# Mutating a minibinder against a GNAT family N-acetyltransferase

The binder covered a largely helical surface of its target, a GNAT family N-acetyltransferase, where prolines, alanines, leucines and a valine lay alongside positively charged lysines and an arginine.

Target sequence: MSDMEIRDDRAGGRLEAFAGDEVVGHIEYFVLEAPERALVPVHTIVEPEHEGKGIAGSLARELYGIAAREGVVVAPLCPYVVKWAARHPEEAPAADPELLGAAAEWLKTHPGRF

Starting sequence of the 72-residue minibinder: QNMAYFVQALDEQMADLYEKDFLSAIKDEKDREEVRRKFDEVREILKNQPRDEEALKRIERLMREIFALLPD

The two are predicted to dock like this:
Amino acid sequence: MSDMEIRDDRAGGRLEAFAGDEVVGHIEYFVLEAPERALVPVHTIVEPEHEGKGIAGSLARELYGIAAREGVVVAPLCPYVVKWAARHPEEAPAADPELLGAAAEWLKTHPGRF
Amino acid sequence: QNMAYFVQALDEQMADLYEKDFLSAIKDEKDREEVRRKFDEVREILKNQPRDEEALKRIERLMREIFALLPD
């Protein structure tokens, strides 16, 4: 548990949780530039052997932490991140509907991206 | 709040995408059937009702029920 490390592969759009050298879960995301700069999580995946260990929540928390440190927002399209944000409003500033709509439109117009 | 905004941005195409993501994370067949049924209700509201406060509250309740089925 305390051995888990989270690394941001910004070029690949992946936030990865490691146990040692093994990736045990990740968030796939893209960066939206308009109407404002946002990190848009699309998929949250935890390896079946590691479910129930809070890995998805740790990834969501780190994603919001990265956004805060960079001065950008998170516009979540991923069910796990939406659920986590609803449970942690103090750590997860809401993205307004215009931004979420723009993120959704980008995803619909780039179907091979994920 | 985050959920209310998420629901305001929701349309039928995104509901289809979300259903696929939910089903990929849920193994129990009874829970999977429940997810499918509730997403059907969400899509029916999105298709057939104006986006007034009543409709959005119904969708939000359904989405919260769906999220409750997602494993942690």

All structures and binding effects here were computed, and none was tested experimentally. Each trial made one mutation in the current lead, the best design up to that point, and only mutations described as kept were carried forward.

## Trial 1: D72Q

The binder's last residue, Asp72, formed salt bridges with target Lys83 and Arg87. Glutamine made it a poorer predicted binder than the starting design. The variant could not be placed reliably, perhaps because a neutral amide cannot replace those charge pairs.

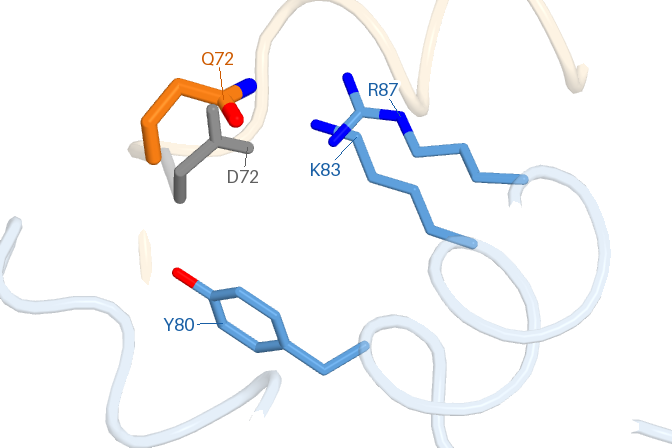
D72Q is overlaid on the earlier pose, with the old side chain gray, the new one orange, and target Tyr80, Lys83 and Arg87 blue. Here and below, any dashes link polar atoms that lie close in one sampled model; a bond that most other predictions lack is treated as absent in the text.

## Trial 2: F67L

Phe67, in binder helix 4, rested against target Val82 and Lys83. With leucine, predicted binding was essentially unchanged. Leu67 touched target Pro79 and Lys83 and retained a backbone hydrogen bond to the latter, suggesting that the ring was dispensable.

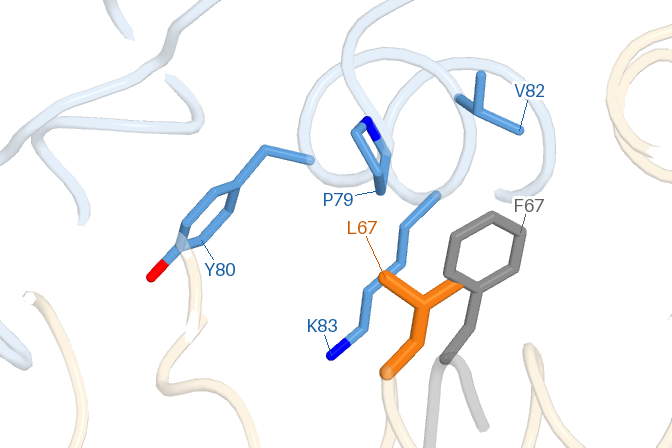
F67L is shown beside target Pro79, Val82 and Lys83.

## Trial 3: L17F

Leu17, in binder helix 2, had no consistent contact with the target. Phenylalanine gave a far better predicted binder and was kept. The ring reached target Val42 and His43 on a strand and Leu107 on a helix, probably burying surface that leucine could not cover.

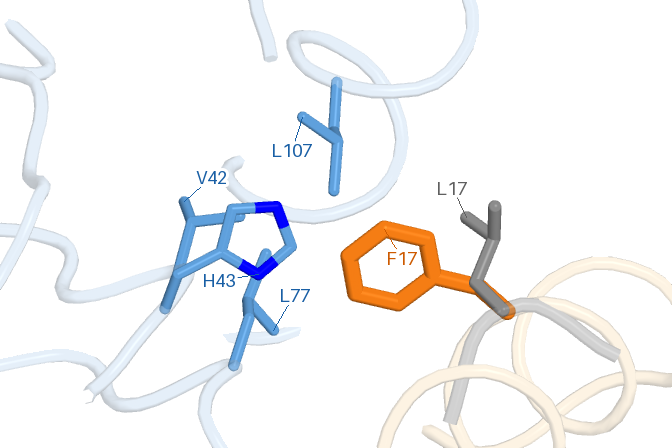
L17F appears among target Val42, His43, Leu77 and Leu107.

## Trial 4: D11N

Asp11, in a binder loop, paired with target Lys108 while lying near the like charge of target Glu105. The asparagine variant was a far poorer predicted binder than the current lead. No dependable pose emerged, and the salt bridge may have mattered more than the repulsion.

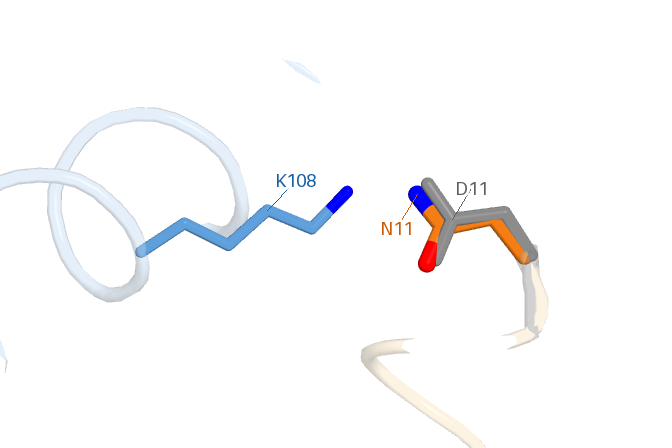
D11N is overlaid on the earlier pose beside target Lys108.

## Trial 5: Y5P

Tyr5, in binder helix 1, lay across target Ala94, Asp96 and Pro97. Proline produced a poorer predicted binder. Of those contacts only Pro97 remained, and binder Asn2 lost its partners too. Proline is smaller and lacks a backbone amide hydrogen, so it may have both reduced coverage and disturbed the helix.

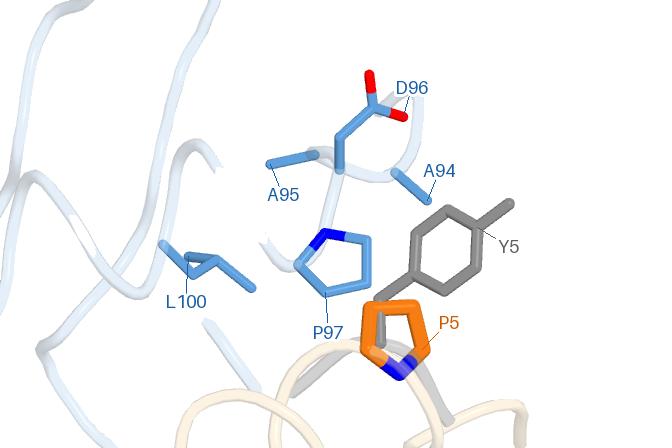
Y5P is shown with target Ala94, Asp96 and Pro97.

## Trial 6: F6Y

Next along the binder helix, Phe6 touched target Val82. Adding a hydroxyl made the design a poorer predicted binder. Tyr6 still met Val82, but binder Asn2 lost contact with target Ala85 and Ala92. The polar group probably suited this nonpolar patch badly.

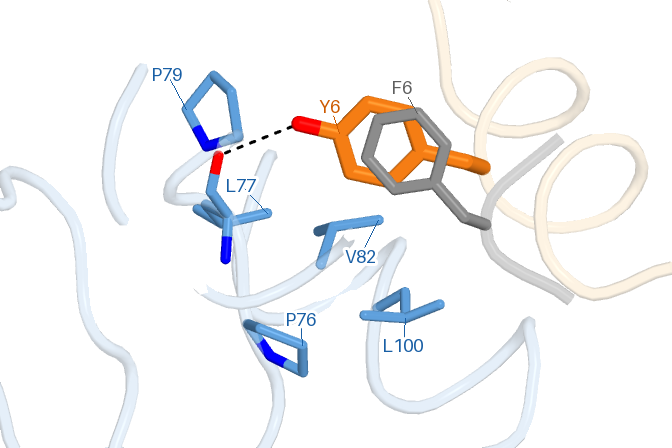
F6Y appears near target Leu77, Val82 and Leu100.

## Trial 7: F17M

Binder Phe17 spanned target Val42, His43 and Leu107. A far poorer predicted binder resulted from replacing it with methionine. Met17 reached only Leu107, suggesting that a slender, flexible chain could not cover the strand as the broad ring had.

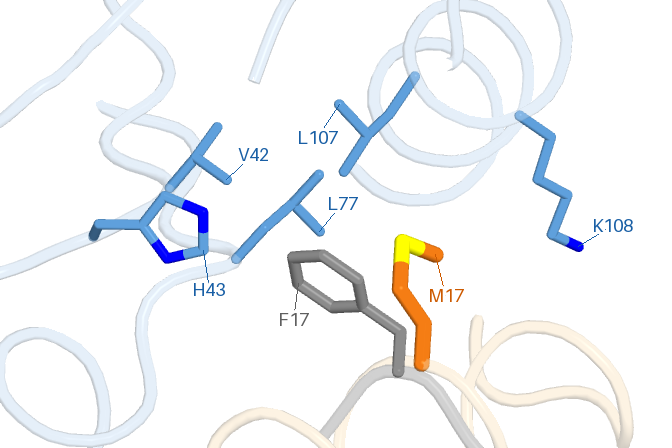
F17M is drawn with target Val42, His43 and Leu107.

## Trial 8: Q13N

Gln13, in binder helix 2, leaned on target Lys108. Shortening it to asparagine gave a far poorer predicted binder. Asn13 only grazed the lysine, and binder Met14 also lost that contact. With the amide unchanged, reach was the likely issue.

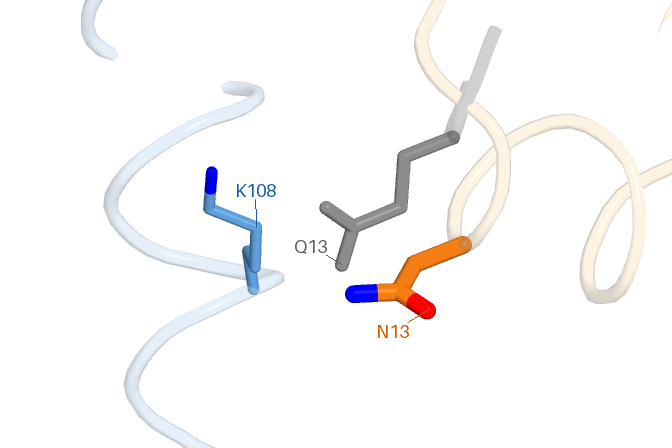
Q13N is shown beside target Lys108.

## Trial 9: M14Y

Met14, also in binder helix 2, nestled among target Leu77, Ala104 and Lys108. With tyrosine, the design was a far poorer predicted binder. Its placement was uncertain, so the contacts offered no explanation, though a rigid ring might have crowded this space.

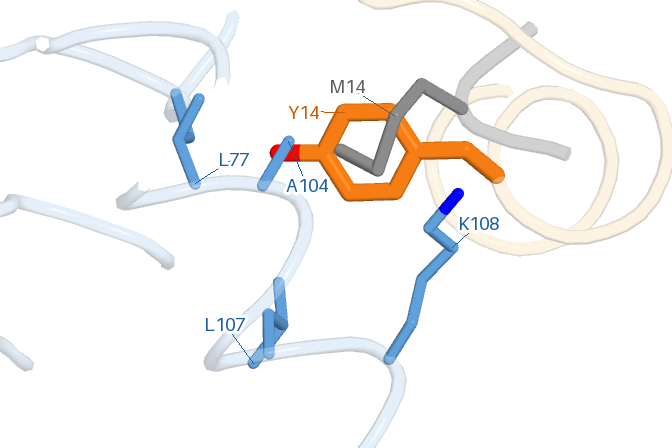
M14Y appears among target Leu77, Ala104 and Lys108.

## Trial 10: F17G

This mutation removed the binder ring that touched target Val42, His43 and Leu107. The outcome was a far poorer predicted binder, with no trustworthy pose. Glycine offers no side chain to bury and may also have loosened helix 2.

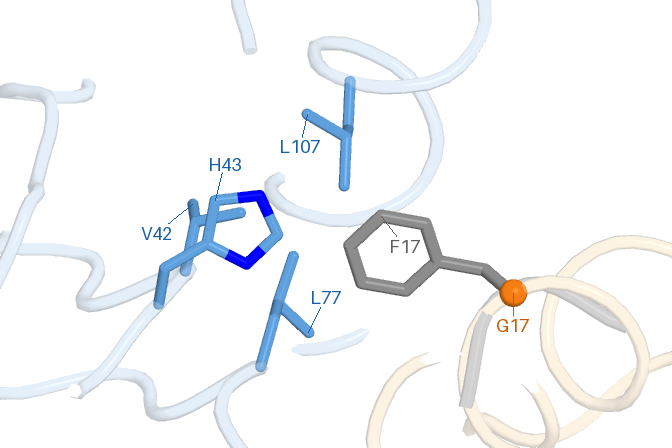
F17G is overlaid on the earlier pose near target Val42, His43 and Leu107.

## Trial 11: L70F

Leu70, in the binder's terminal loop, contacted target Pro79, Tyr80 and Lys83. Phenylalanine yielded a better predicted binder and was kept alongside L17F. Phe70 lay against Pro79 and Tyr80 and preserved a backbone hydrogen bond to Lys83. It gained no partner, leaving the improvement unexplained.

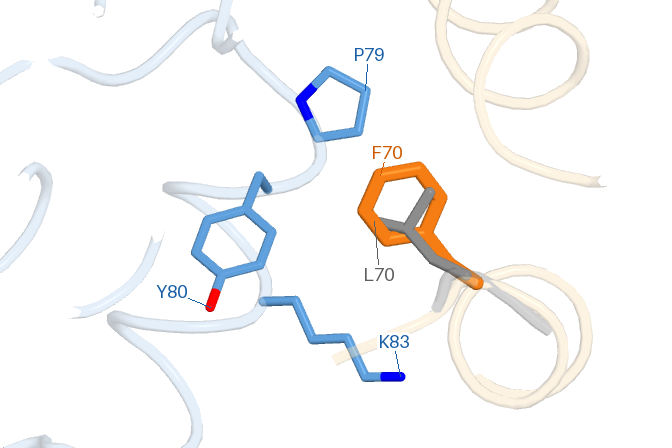
L70F is drawn with target Pro79, Tyr80 and Lys83.

## Trial 12: M3I

Met3, in binder helix 1, only brushed target Val82. The isoleucine variant was a better predicted binder, so this mutation was also kept. Ile3 settled against target Ala86 and binder Asp72 added packing with target Arg87, although binder Met14 lost target Leu77. A compact, branched side chain may have fitted more snugly.

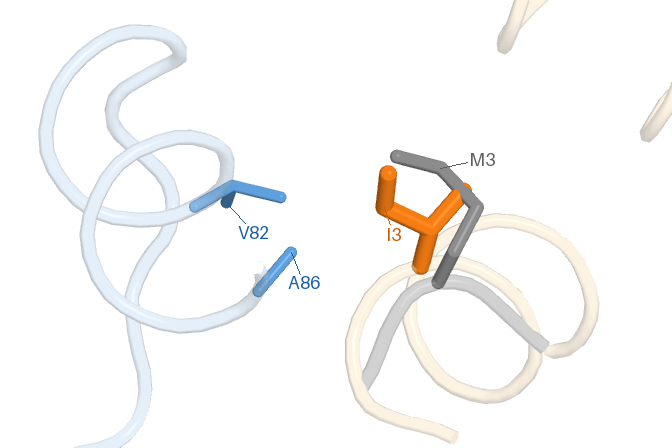
M3I is shown near target Val82 and Ala86.

## Trial 13: Y18F

Tyr18, in binder helix 2, rested on target Leu77. Without its hydroxyl, the design was a far poorer predicted binder than the current lead. Yet Phe18 touched target Leu77, Cys78, Pro79 and Val82, so the contacts did not explain the decline. A polar group may have been useful here.

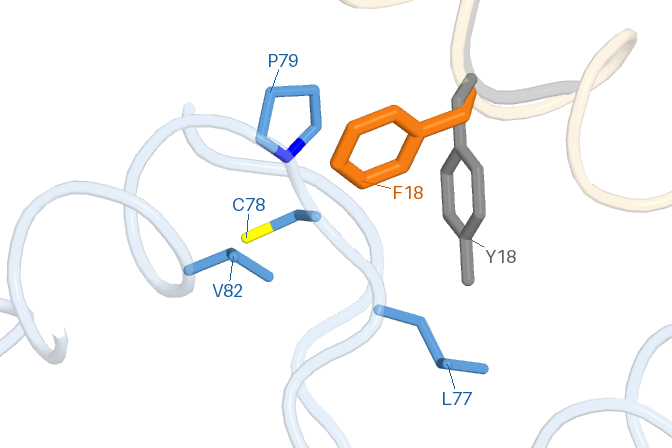
Y18F appears beside target Leu77, Cys78, Pro79 and Val82.

## Trial 14: F6Y

Binder Phe6 still touched target Val82 when tyrosine was tried in the updated lead. This time the result was a far poorer predicted binder. Tyr6 added target Leu77, but binder Asn2 and Ile3 lost target Ala85 and Ala86, respectively. Accommodating the hydroxyl may have shifted the start of helix 1.

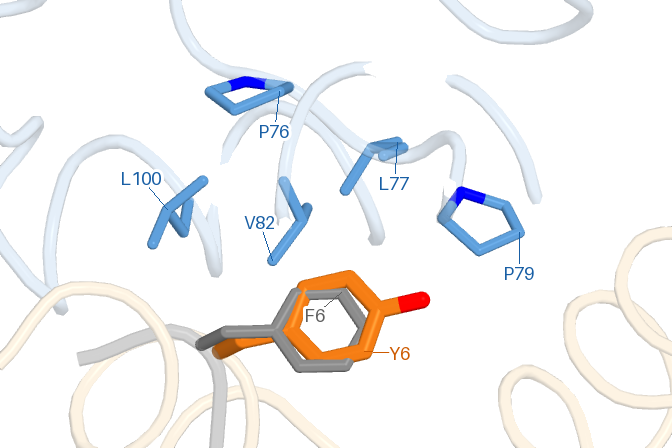
F6Y is drawn with target Leu77, Pro79 and Val82.

## Trial 15: Y18H

Histidine replaced binder Tyr18, which lay against target Leu77. This made a poorer predicted binder. His18 maintained the contact and hydrogen-bonded to the Leu77 backbone, but its smaller polar ring apparently could not stand in for tyrosine.

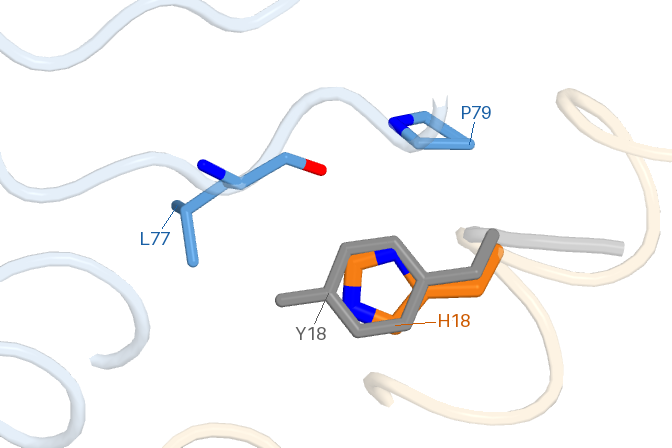
Y18H is shown with target Leu77 and Pro79.

## Trial 16: Q1S

The binder's first residue, Gln1, had no lasting target contact. Serine made it neither a better nor a poorer predicted binder. Ser1 found no partner either, as expected for a position outside the interface.

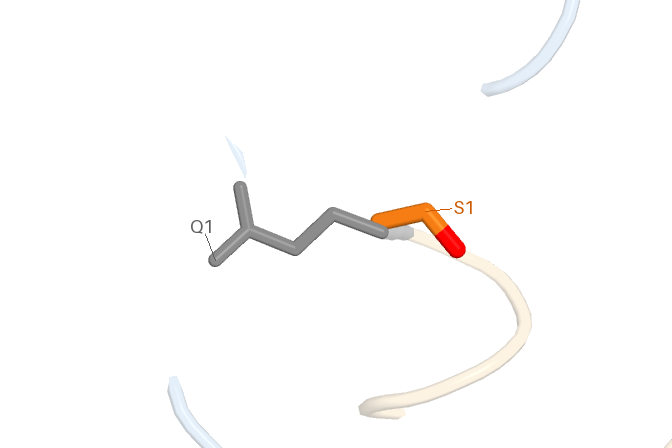
Q1S is shown with no target residue near enough to draw.

## Trial 17: F70L

Binder Phe70, lying against target Pro79 and Tyr80, was returned to leucine. Predicted binding stayed about level, and the current lead retained phenylalanine. Leu70 touched target Pro79 and Lys83 with the backbone hydrogen bond intact. The ring's earlier advantage thus looked uncertain, or dependent on the rest of the sequence.

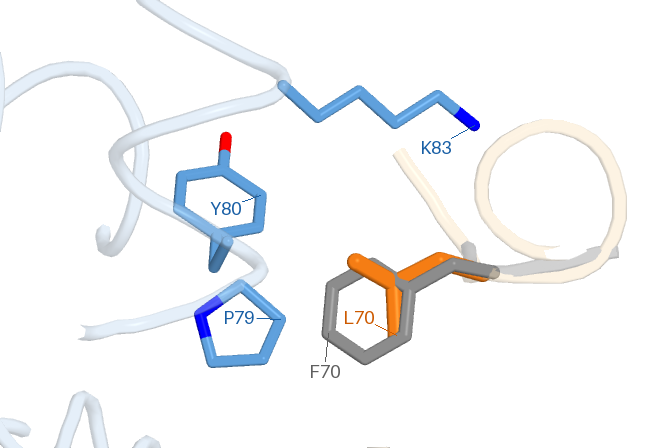
F70L appears beside target Pro79, Tyr80 and Lys83.

## Trial 18: D11Y

Binder Asp11 still formed its salt bridge with target Lys108, near target Glu105. Tyrosine turned the design into a far poorer predicted binder. Tyr11 touched target Leu107, Lys108 and Pro111, while binder Asn2, Tyr5 and Gln8 shed contacts. As with asparagine, losing the charge was a plausible cause.

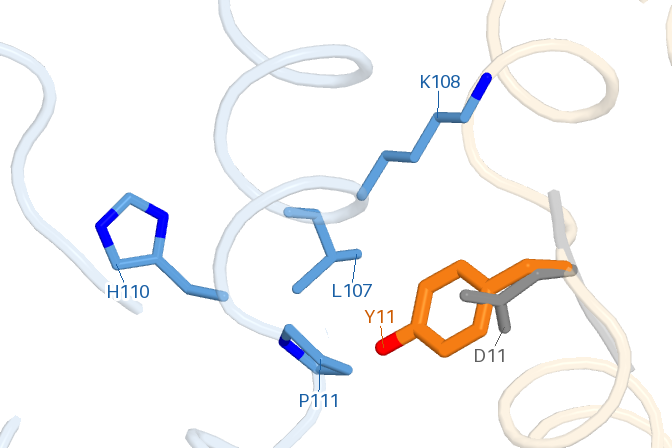
D11Y is shown near target Leu107, Lys108 and Pro111, with the old binder overlaid on the new pose.

## The final design and the target's preferences

The best design carried M3I, L17F and L70F and was a far better predicted binder than the start, with a confidently modeled interface.

Final sequence: QNIAYFVQALDEQMADFYEKDFLSAIKDEKDREEVRRKFDEVREILKNQPRDEEALKRIERLMREIFALFPD

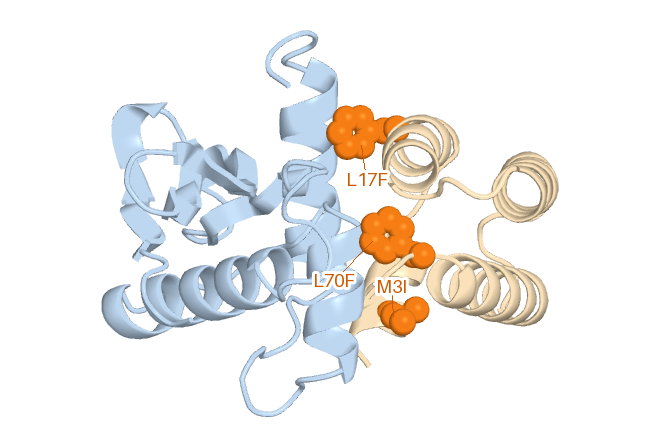
The final complex shows the target in pale blue, the binder in pale orange and the mutated side chains as orange spheres.

The predictions favored a broad aromatic side chain at binder position 17, spanning target Val42, His43 and Leu107. They also favored acidic binder residues opposite basic ones, with Asp11 facing target Lys108 and Asp72 facing target Lys83 and Arg87.

In binder helix 1, the preferred side chains were branched Ile3, broad Tyr5 and nonpolar Phe6. In helix 2, they were long, polar Gln13, flexible Met14 and Tyr18 with its hydroxyl. Binder positions 67 and 70 accepted either leucine or phenylalanine near target Pro79.

The models argued against neutralizing either aspartate, shortening position 13, removing the ring at 17, or placing proline at 5 or tyrosine at 6 or 14. Touching more target residues did not by itself improve predicted binding.